Mutations in a nanobody directed at a CBS domain-containing protein

The target is a CBS domain-containing protein from Halobacteriaceae: MPPLVEDLMADDPIAIGVDASVRDAGTRLYEAAVGSLIVTSEKDVPVGIVTSTDVFRVMAETDASLSEISVSEYMSRPLLTVEADAPIRRAVRRMNEEEVEQLAIVEDYDVIGVLSRGDVIDAYEDLIKAAHVAERQPES

The starting binder is a nanobody, numbered sequentially along its chain: EVQLVESGGGQVETGGSLRLSCQASGSIYSINSMAWFRQRPGKEREFVATILIYGSSATYGSSVKGRFTISRDNAKSTVYLQMNSLKPEDTAVYYCYANSLRRSSWGQGTQVTVSS

In silico complex, binder last:
């Protein structure tokens, strides 16, 4: 059976407010040992994703204090979605059609995960490796 | 999951050069950037350089611009830090870092010592 989006997604995403500083984002990323945060509005609506790479980009592009820069200035947007129970092929199709590398994963209008194209590639590479091992070990 | 293994550290005289390597394994396609950090004695860990895996962008901390170069070999899942014109203040443990949406990963570090 091909896997569902929920089988491959990074679940339990960590959120940060749209008005939070890049310093706050960097601290949160580091303390939680995660690579991304879902950026939410004052009404808890997801509006974007901020990553450790975004923090590094801020460091490169300005001498201003990281406390003075809002995550909203550097976050990736829009935050496109796919249902958790969708087949992976639908997620890949949506990434291709919308030219995005990541999607937020929803269940009953709640964001419950994130998925990247790389996550899909890693999962299918593992399946290919498992198939090759089985082919090289005939029944004895 | 992602495992990171640094190598290439050691002792070198002021003005010398070293090249650090960091090899990634595991869920390597989910990595979107890799970076080097360092921790000097008695100091907090500080950013040194970063490179995008799916692009050509490299970014450097101000104290190393012009002396250090980060590069990658995607076929080997390896990122390099070429350190030239080394100074005693570059003495530190250098850590490799990888970022994906799922999680960030750190290597165990490699010691660089620059003698006067």
């Amino acid at each position: 059976m091909p896997p569902l989006v929920e089988d491959l997604m990074a679940d339990d995403p960590i959120a940060i407010g749209v008005d939070a500083s890049v310093r706050d984002a960097g601290t949160r990323l580091y303390e939680a040992a995660v690579g991304s945060l879902i950026v939410t509005s004052e009404k808890d609506v997801p509006v974007g994703i901020v990553t450790s790479t975004d923090v590094f980009r801020v460091m490169a592009e300005t001498d201003a204090s990281l406390s003075e820069i809002s995550v909203s200035e550097y976050m990736s947007r829009p935050l496109l979605t796919v249902e958790a129970d969708a087949p992976i092929r639908r997620a890949v199709r949506r990434m291709n059609e919308e030219e995005v590398e990541q999607l937020a994963i929803v269940e009953d209008y709640d964001v419950i995960g994130v998925l990247s194209r790389g996550d899909v590639i890693d999962a299918y590479e593992d399946l290919i490796k498992a198939a090759h091992v089985a082919e090289r070990q005939p029944e004895s | 999951e992602v495992q990171l293994v640094e190598s290439g550290g050691g002792q070198v005289e002021t003005g010398g050069s070293l090249r650090l390597s960091c090899q990634a394994s595991g869920s390597i396609y989910s990595i979107n950037s890799m970076a080097w950090f360092r921790q000097r004695p008695g100091k907090e860990r500080e950013f040194v350089a970063t490179i995008l895996i799916y692009g050509s962008s490299a970014t450097y901390g101000s104290s190393v611009k012009g002396r250090f170069t980060i590069s990658r070999d995607n076929a080997k899942s390896t990122v390099y830090l070429q350190m030239n014109s080394l100074k005693p203040e570059d003495t530190a443990v250098y850590y490799c870092y990888a970022n994906s949406l799922r999680r960030s990963s750190w290597g165990q570090g490699t010691q660089v010592t620059v003698s006067s």

All structures and binding effects described here come from computation rather than measurement.

After Thr59Pro, the binder is predicted to gain affinity over the starting design, and this variant becomes the incumbent. In CDR2, Thr59 only grazes target Ala60, whereas proline packs against it. A compact nonpolar ring plausibly suits this helical surface, enough to outweigh the loss of a hydrogen bond from binder Asn99 to the backbone of target Gly35.

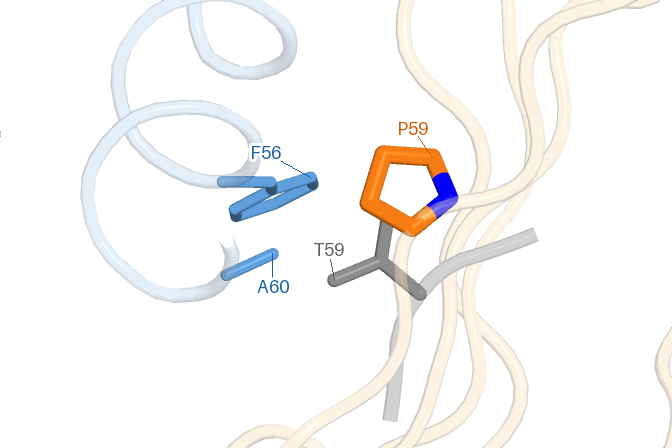
Thr59Pro beside target Phe56 and Ala60, with the old side chain in gray, the new one in orange and target residues in blue. These views use one predicted model apiece and draw its polar contacts as dashes; the discussion ignores those that don't recur across predictions.

Ser27Thr + Tyr97Trp yields a binder expected to grip the target less firmly than the incumbent. Ser27 in CDR1 makes marginal contact with target Asp122, while Tyr97 in CDR3 hydrogen-bonds to target Ser52 and packs against it and Phe56. Tryptophan adds bulk and lacks the hydroxyl, but the variant has no reliable pose, so neither mutation can be singled out.

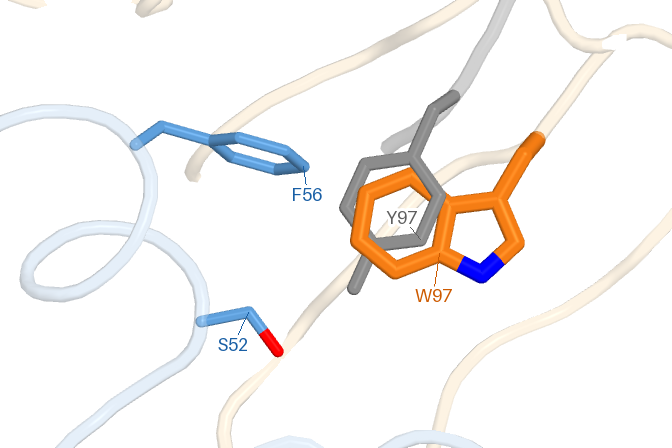
Tyr97Trp with target Ser52 and Phe56.

Predicted binding after Tyr29Arg deteriorates sharply. Tyr29 in CDR1 lies against Gly118, Ile121, Asp122 and Glu125 of a target helix, and its backbone hydrogen-bonds to Asp122. Arginine might seem suited to these acidic neighbours, yet no dependable complex emerges, suggesting that the site needs ring packing more than a positive charge.

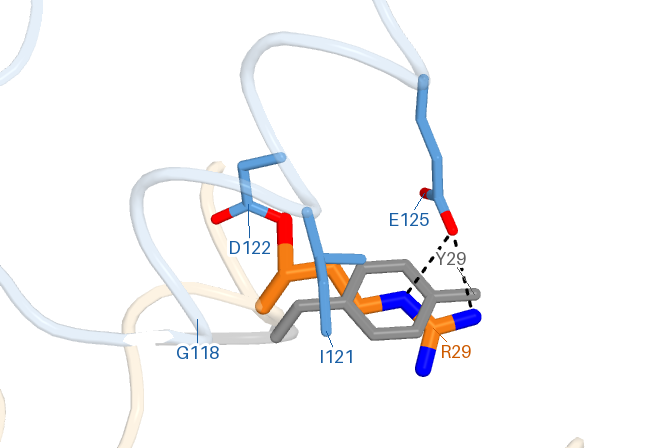
Tyr29Arg with target Gly118, Ile121, Asp122 and Glu125.

With Ser27Asn + Pro59Leu, the binder shows about the same computed affinity as the incumbent, which is retained. Asn27 rests more fully on target Asp122 than serine does. Leu59 exchanges target Ala60 for Arg57, and binder Phe47 takes up the contact with Ala60. The packing appears to be redistributed with little net benefit.

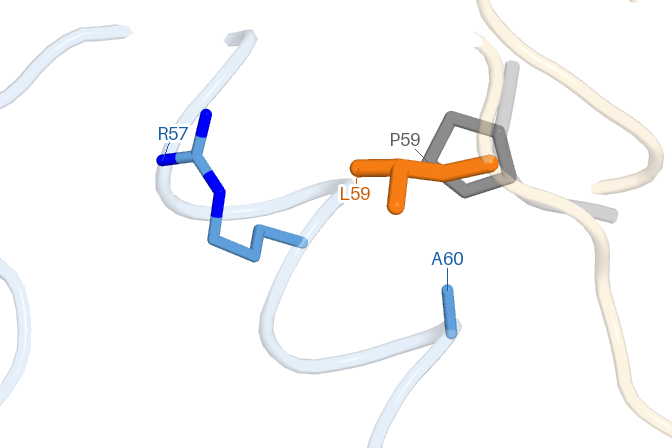
Pro59Leu with target Arg57 and Ala60.

Ser30Asp + Leu52Ile gives a binder predicted to hold the target far less firmly. Ser30 in CDR1 packs against target Asp119 and hydrogen-bonds to Asp122 through both side chain and backbone, whereas Leu52 in CDR2 just brushes target Thr53. The variant's placement is uncertain. Repulsion between Asp30 and the two target aspartates is a likely cause, although the isoleucine may contribute.

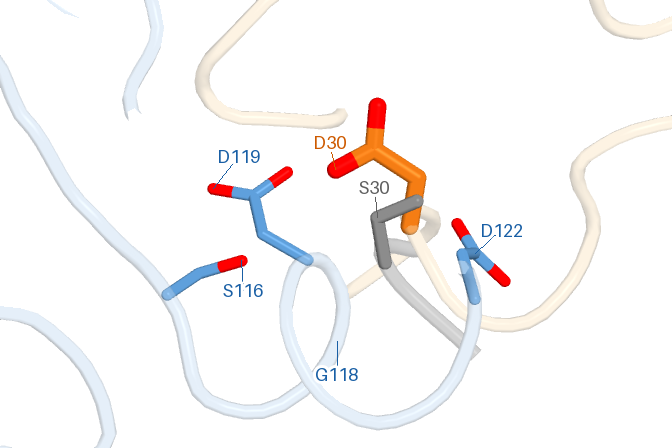
Ser30Asp with target Ser116, Gly118, Asp119 and Asp122.

Modelled binding after Tyr97Leu remains comparable, and the mutation is not kept. Leucine gives up tyrosine's contacts with target Ser52 and Phe56 and makes no stable ones of its own. Binder Asn99 and Arg102 also lose hydrogen bonds, but new ones form from binder Ser30, Leu101 and Ser104 to target Asp119, Ser36 and Val34, respectively. These may compensate for the missing ring.

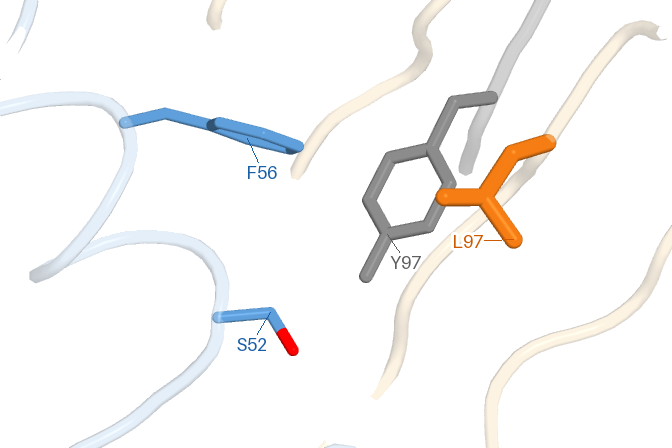
Tyr97Leu with target Ser52 and Phe56.

After Leu52Gln, predicted affinity is level with that of the incumbent, which stays. Both side chains scarcely reach target Thr53, which probably explains why a polar replacement is tolerated. Added hydrogen bonds from binder Ser30 to target Asp119 and from binder Asn99 to target Gly35 bring no evident advantage.

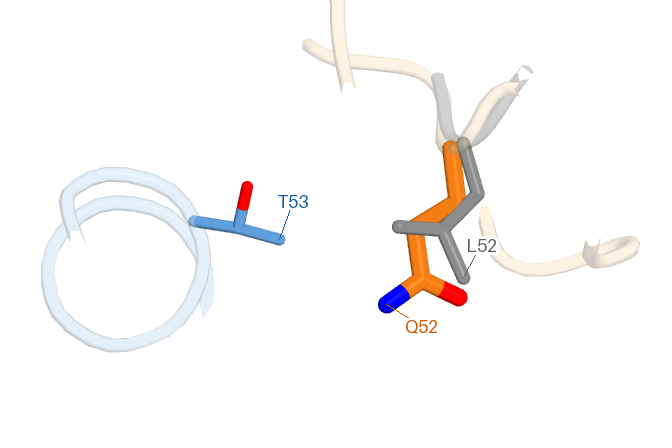
Leu52Gln with target Thr53.

Thr50His + Ser100Asn produces a binder with a much weaker computed grip. Thr50 in CDR2 packs against target Phe56, and Ser100 in CDR3 lightly touches target Gly35 and Ser36. Both replacements are larger, and histidine may crowd Phe56, but without a trustworthy pose the cause remains open.

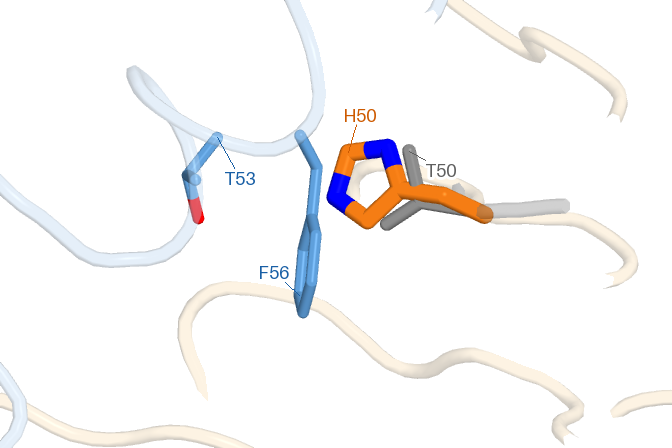
Thr50His with target Thr53 and Phe56.

Binding after Ser33Phe is predicted to deteriorate severely. Ser33 in CDR1 sits against target Thr53 and hydrogen-bonds to it. Phenylalanine removes the hydroxyl and probably cannot fit so close to the target helix, and the binder can no longer be placed with confidence.

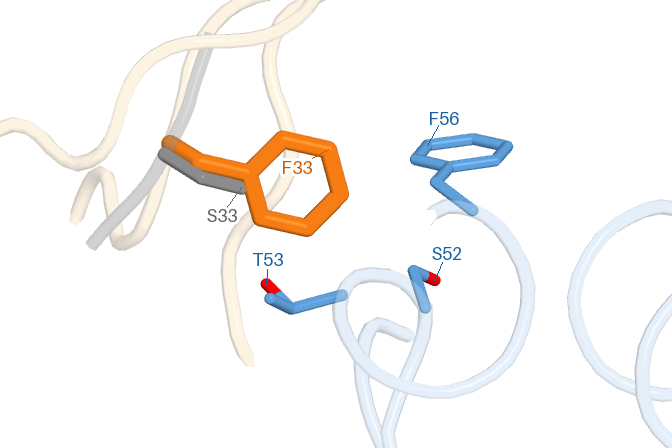
Ser33Phe with target Ser52, Thr53 and Phe56.

After Tyr97Trp + Arg102His, the binder is expected to lose affinity relative to the incumbent. Trp97 still packs against target Ser52 and Phe56, but the hydrogen bond to Ser52 is gone. In CDR3, His102 keeps contact with target Ala10 while losing arginine's hydrogen bonds to the backbone of Leu8 and Met9, perhaps for lack of reach. Binder Ser33 and Ala35 also lose packing, and a new bond from binder Ser30 to target Asp119 does not appear to offset these losses.

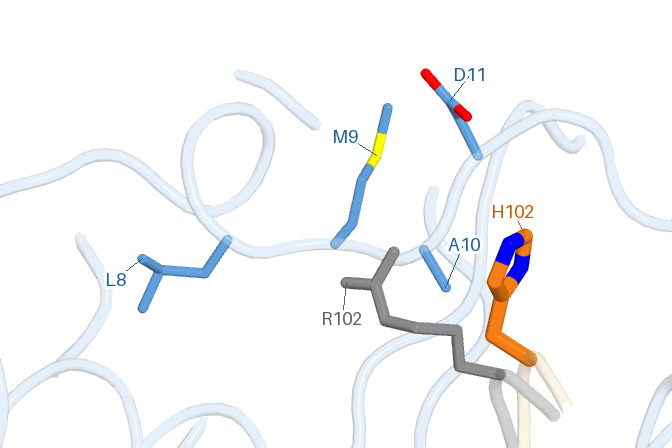
Arg102His with target Leu8, Met9, Ala10 and Asp11.

Tyr29Trp yields a binder modelled to grip less firmly. Tryptophan preserves the backbone hydrogen bond and the packing on target Gly118, Ile121 and Asp122, but loses Glu125. Neighbouring binder Ser30 also loses its side-chain bond to Asp122. The site therefore seems to favor the particular shape of tyrosine over a larger aromatic ring.

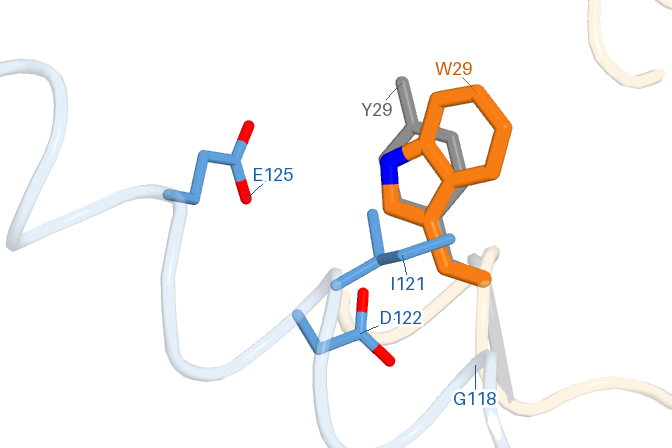
Tyr29Trp with target Gly118, Ile121, Asp122 and Glu125.

Computed binding after Tyr29Leu + Ser30Asn falls steeply, and no credible pose is obtained. The pair removes both the ring that covers the target helix and the small hydroxyl that bonds to target Asp122. Either change could be responsible.

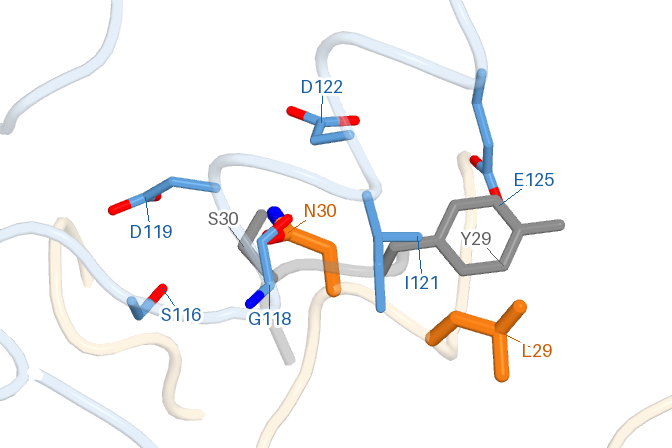
Tyr29Leu + Ser30Asn with target Ser116, Gly118, Asp119, Ile121, Asp122 and Glu125.

With Ser27Lys + Thr50Ala, the binder gains predicted affinity and becomes the incumbent. Where serine hardly meets the target, Lys27 packs along target Asp122 and forms a salt bridge with Asp126. Ala50 keeps threonine's contact with target Phe56, while binder Ser33 and Pro59 now also pack on that ring and binder Leu52 settles against target Thr53. Charge complementarity and a closer fit around Phe56 may both help, but their shares cannot be separated.

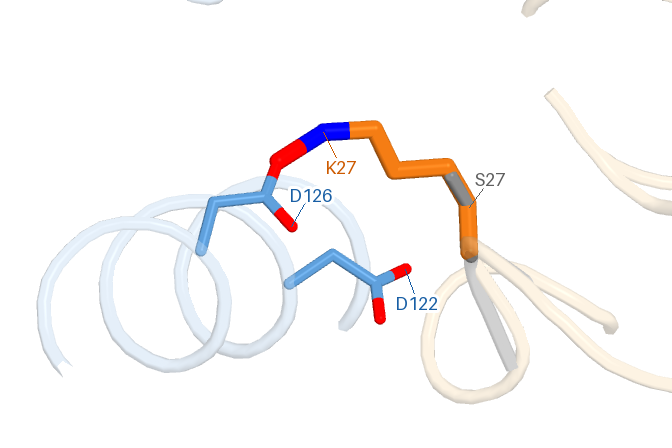
Ser27Lys with target Asp122 and Asp126.

Pro59Ala + Asn99Met gives a binder expected to hold the target far more weakly than the new incumbent. Pro59 touches target Phe56, Met59 and Ala60, of which alanine retains only Met59. In CDR3, methionine packs on target Val34, Gly35 and Ser52 but cannot replace Asn99's hydrogen bonds to Ser52 and Thr53. Binder Ser33 also loses its bond to Thr53, and binder Tyr97 its packing on Phe56. Both polar and nonpolar contacts along this helix thus thin out, which probably accounts for the decline.

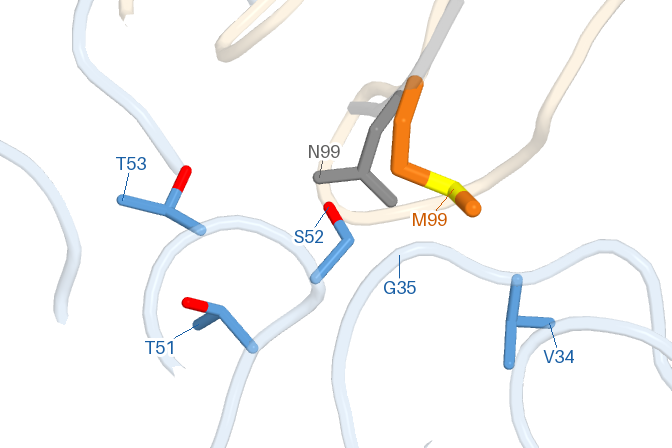
Asn99Met with target Val34, Gly35, Thr51, Ser52 and Thr53.

Predicted binding after Asn32Asp + Ser104Gln improves greatly, and both mutations pass into the incumbent. In CDR1, Asp32 turns a glancing contact with target Thr53 into a hydrogen bond. In CDR3, Ser104 bonds only to the backbone of target Val34. Gln104 keeps that bond, adds others to the target's Leu29 backbone and Ser52, pairs backbone to backbone with Ala33, and packs on Ala33 and Val34. Binder Leu101 also gains a backbone bond with target Ser36. The longer amide seems well suited to bridging these polar groups, although it is not tested apart from Asp32.

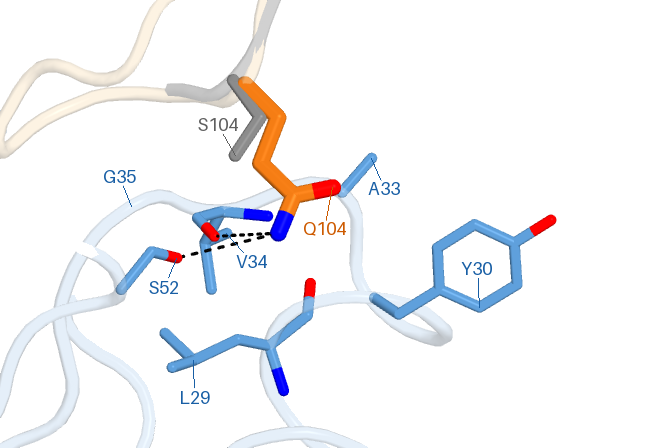
Ser104Gln with target Leu29, Tyr30, Ala33, Val34, Gly35 and Ser52.

After Lys27Asp + Ser30Thr, the binder shows lower computed affinity than the incumbent. Asp27 replaces the salt bridge with a negative charge close to target Asp122 and Asp126. Thr30 packs on target Asp119 and keeps its backbone bond to Asp122, but the side-chain bond is lost, as is the backbone bond from binder Ile28. Repulsion and weaker hydrogen bonding plausibly act together.

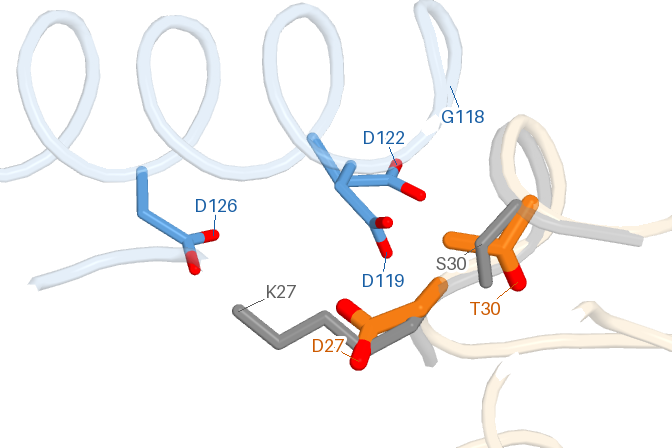
Lys27Asp + Ser30Thr with target Gly118, Asp119, Asp122 and Asp126.

Gly26Ala + Ser30Leu yields a binder predicted to grip far less firmly. In CDR1, Ala26 loses glycine's faint contact with target Asp122, and Leu30 trades both of serine's hydrogen bonds to that residue for packing on target Ile121. Binder Lys27 and Ile28 lose their contacts with this helix as well, suggesting that the loop is displaced. Gains by binder Tyr97 and Asn99 at target Ser52 and Thr53 do not make up the difference.

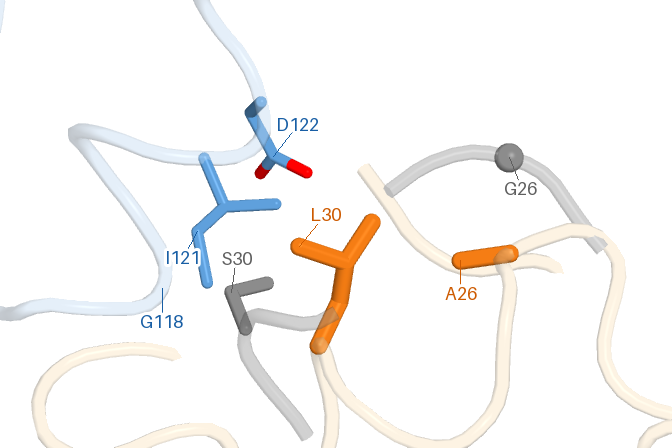
Gly26Ala + Ser30Leu with target Gly118, Ile121 and Asp122, the old binder being superimposed on the new pose.

The best design overall carries Ser27Lys + Asn32Asp + Thr50Ala + Thr59Pro + Ser104Gln. Its interface is modelled with confidence, and it is predicted to bind far better than the starting nanobody.

Its sequence is: EVQLVESGGGQVETGGSLRLSCQASGKIYSIDSMAWFRQRPGKEREFVAAILIYGSSAPYGSSVKGRFTISRDNAKSTVYLQMNSLKPEDTAVYYCYANSLRRQSWGQGTQVTVSS

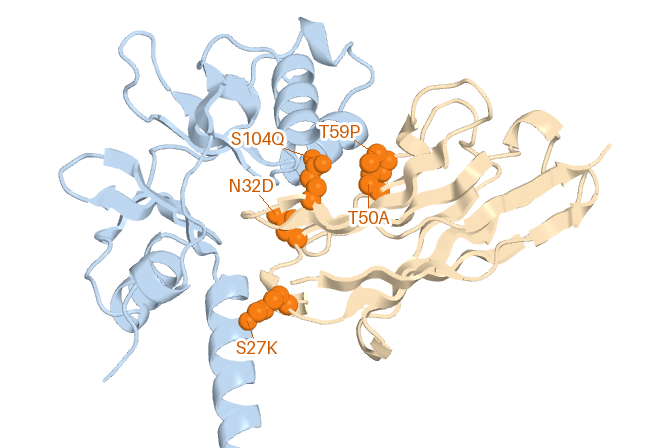
The final complex, with the target in pale blue, the binder in pale orange and side chains that differ from the start as orange spheres.

Against the target's acidic helix, the predictions favor tyrosine at binder position 29, a small serine at 30 bonding to target Asp122, and lysine at 27 reaching target Asp126. Around target Phe56, they favor close nonpolar packing from binder Ala50, Pro59 and the framework residues Phe37 and Phe47. Target Ser52, Thr53 and the nearby loop backbone are best met by hydrogen-bonding side chains, here binder Asp32, Ser33, Asn99 and Gln104. Binder Arg102 reaches the backbone of target Met9, and binder Leu101, never varied, lies against the strands bearing target Ser36 and Val114. Binder positions 52 and 97 each tolerate a replacement, glutamine and leucine respectively.

The predictions disfavor replacing binder Tyr29 with arginine or tryptophan and placing a bulky ring at 33. On the weaker evidence of paired mutations, they also disfavor negative charge at binder positions 27 or 30, larger residues at 30 or 50, tryptophan at 97, and the loss of hydrogen bonding at 99 or 102.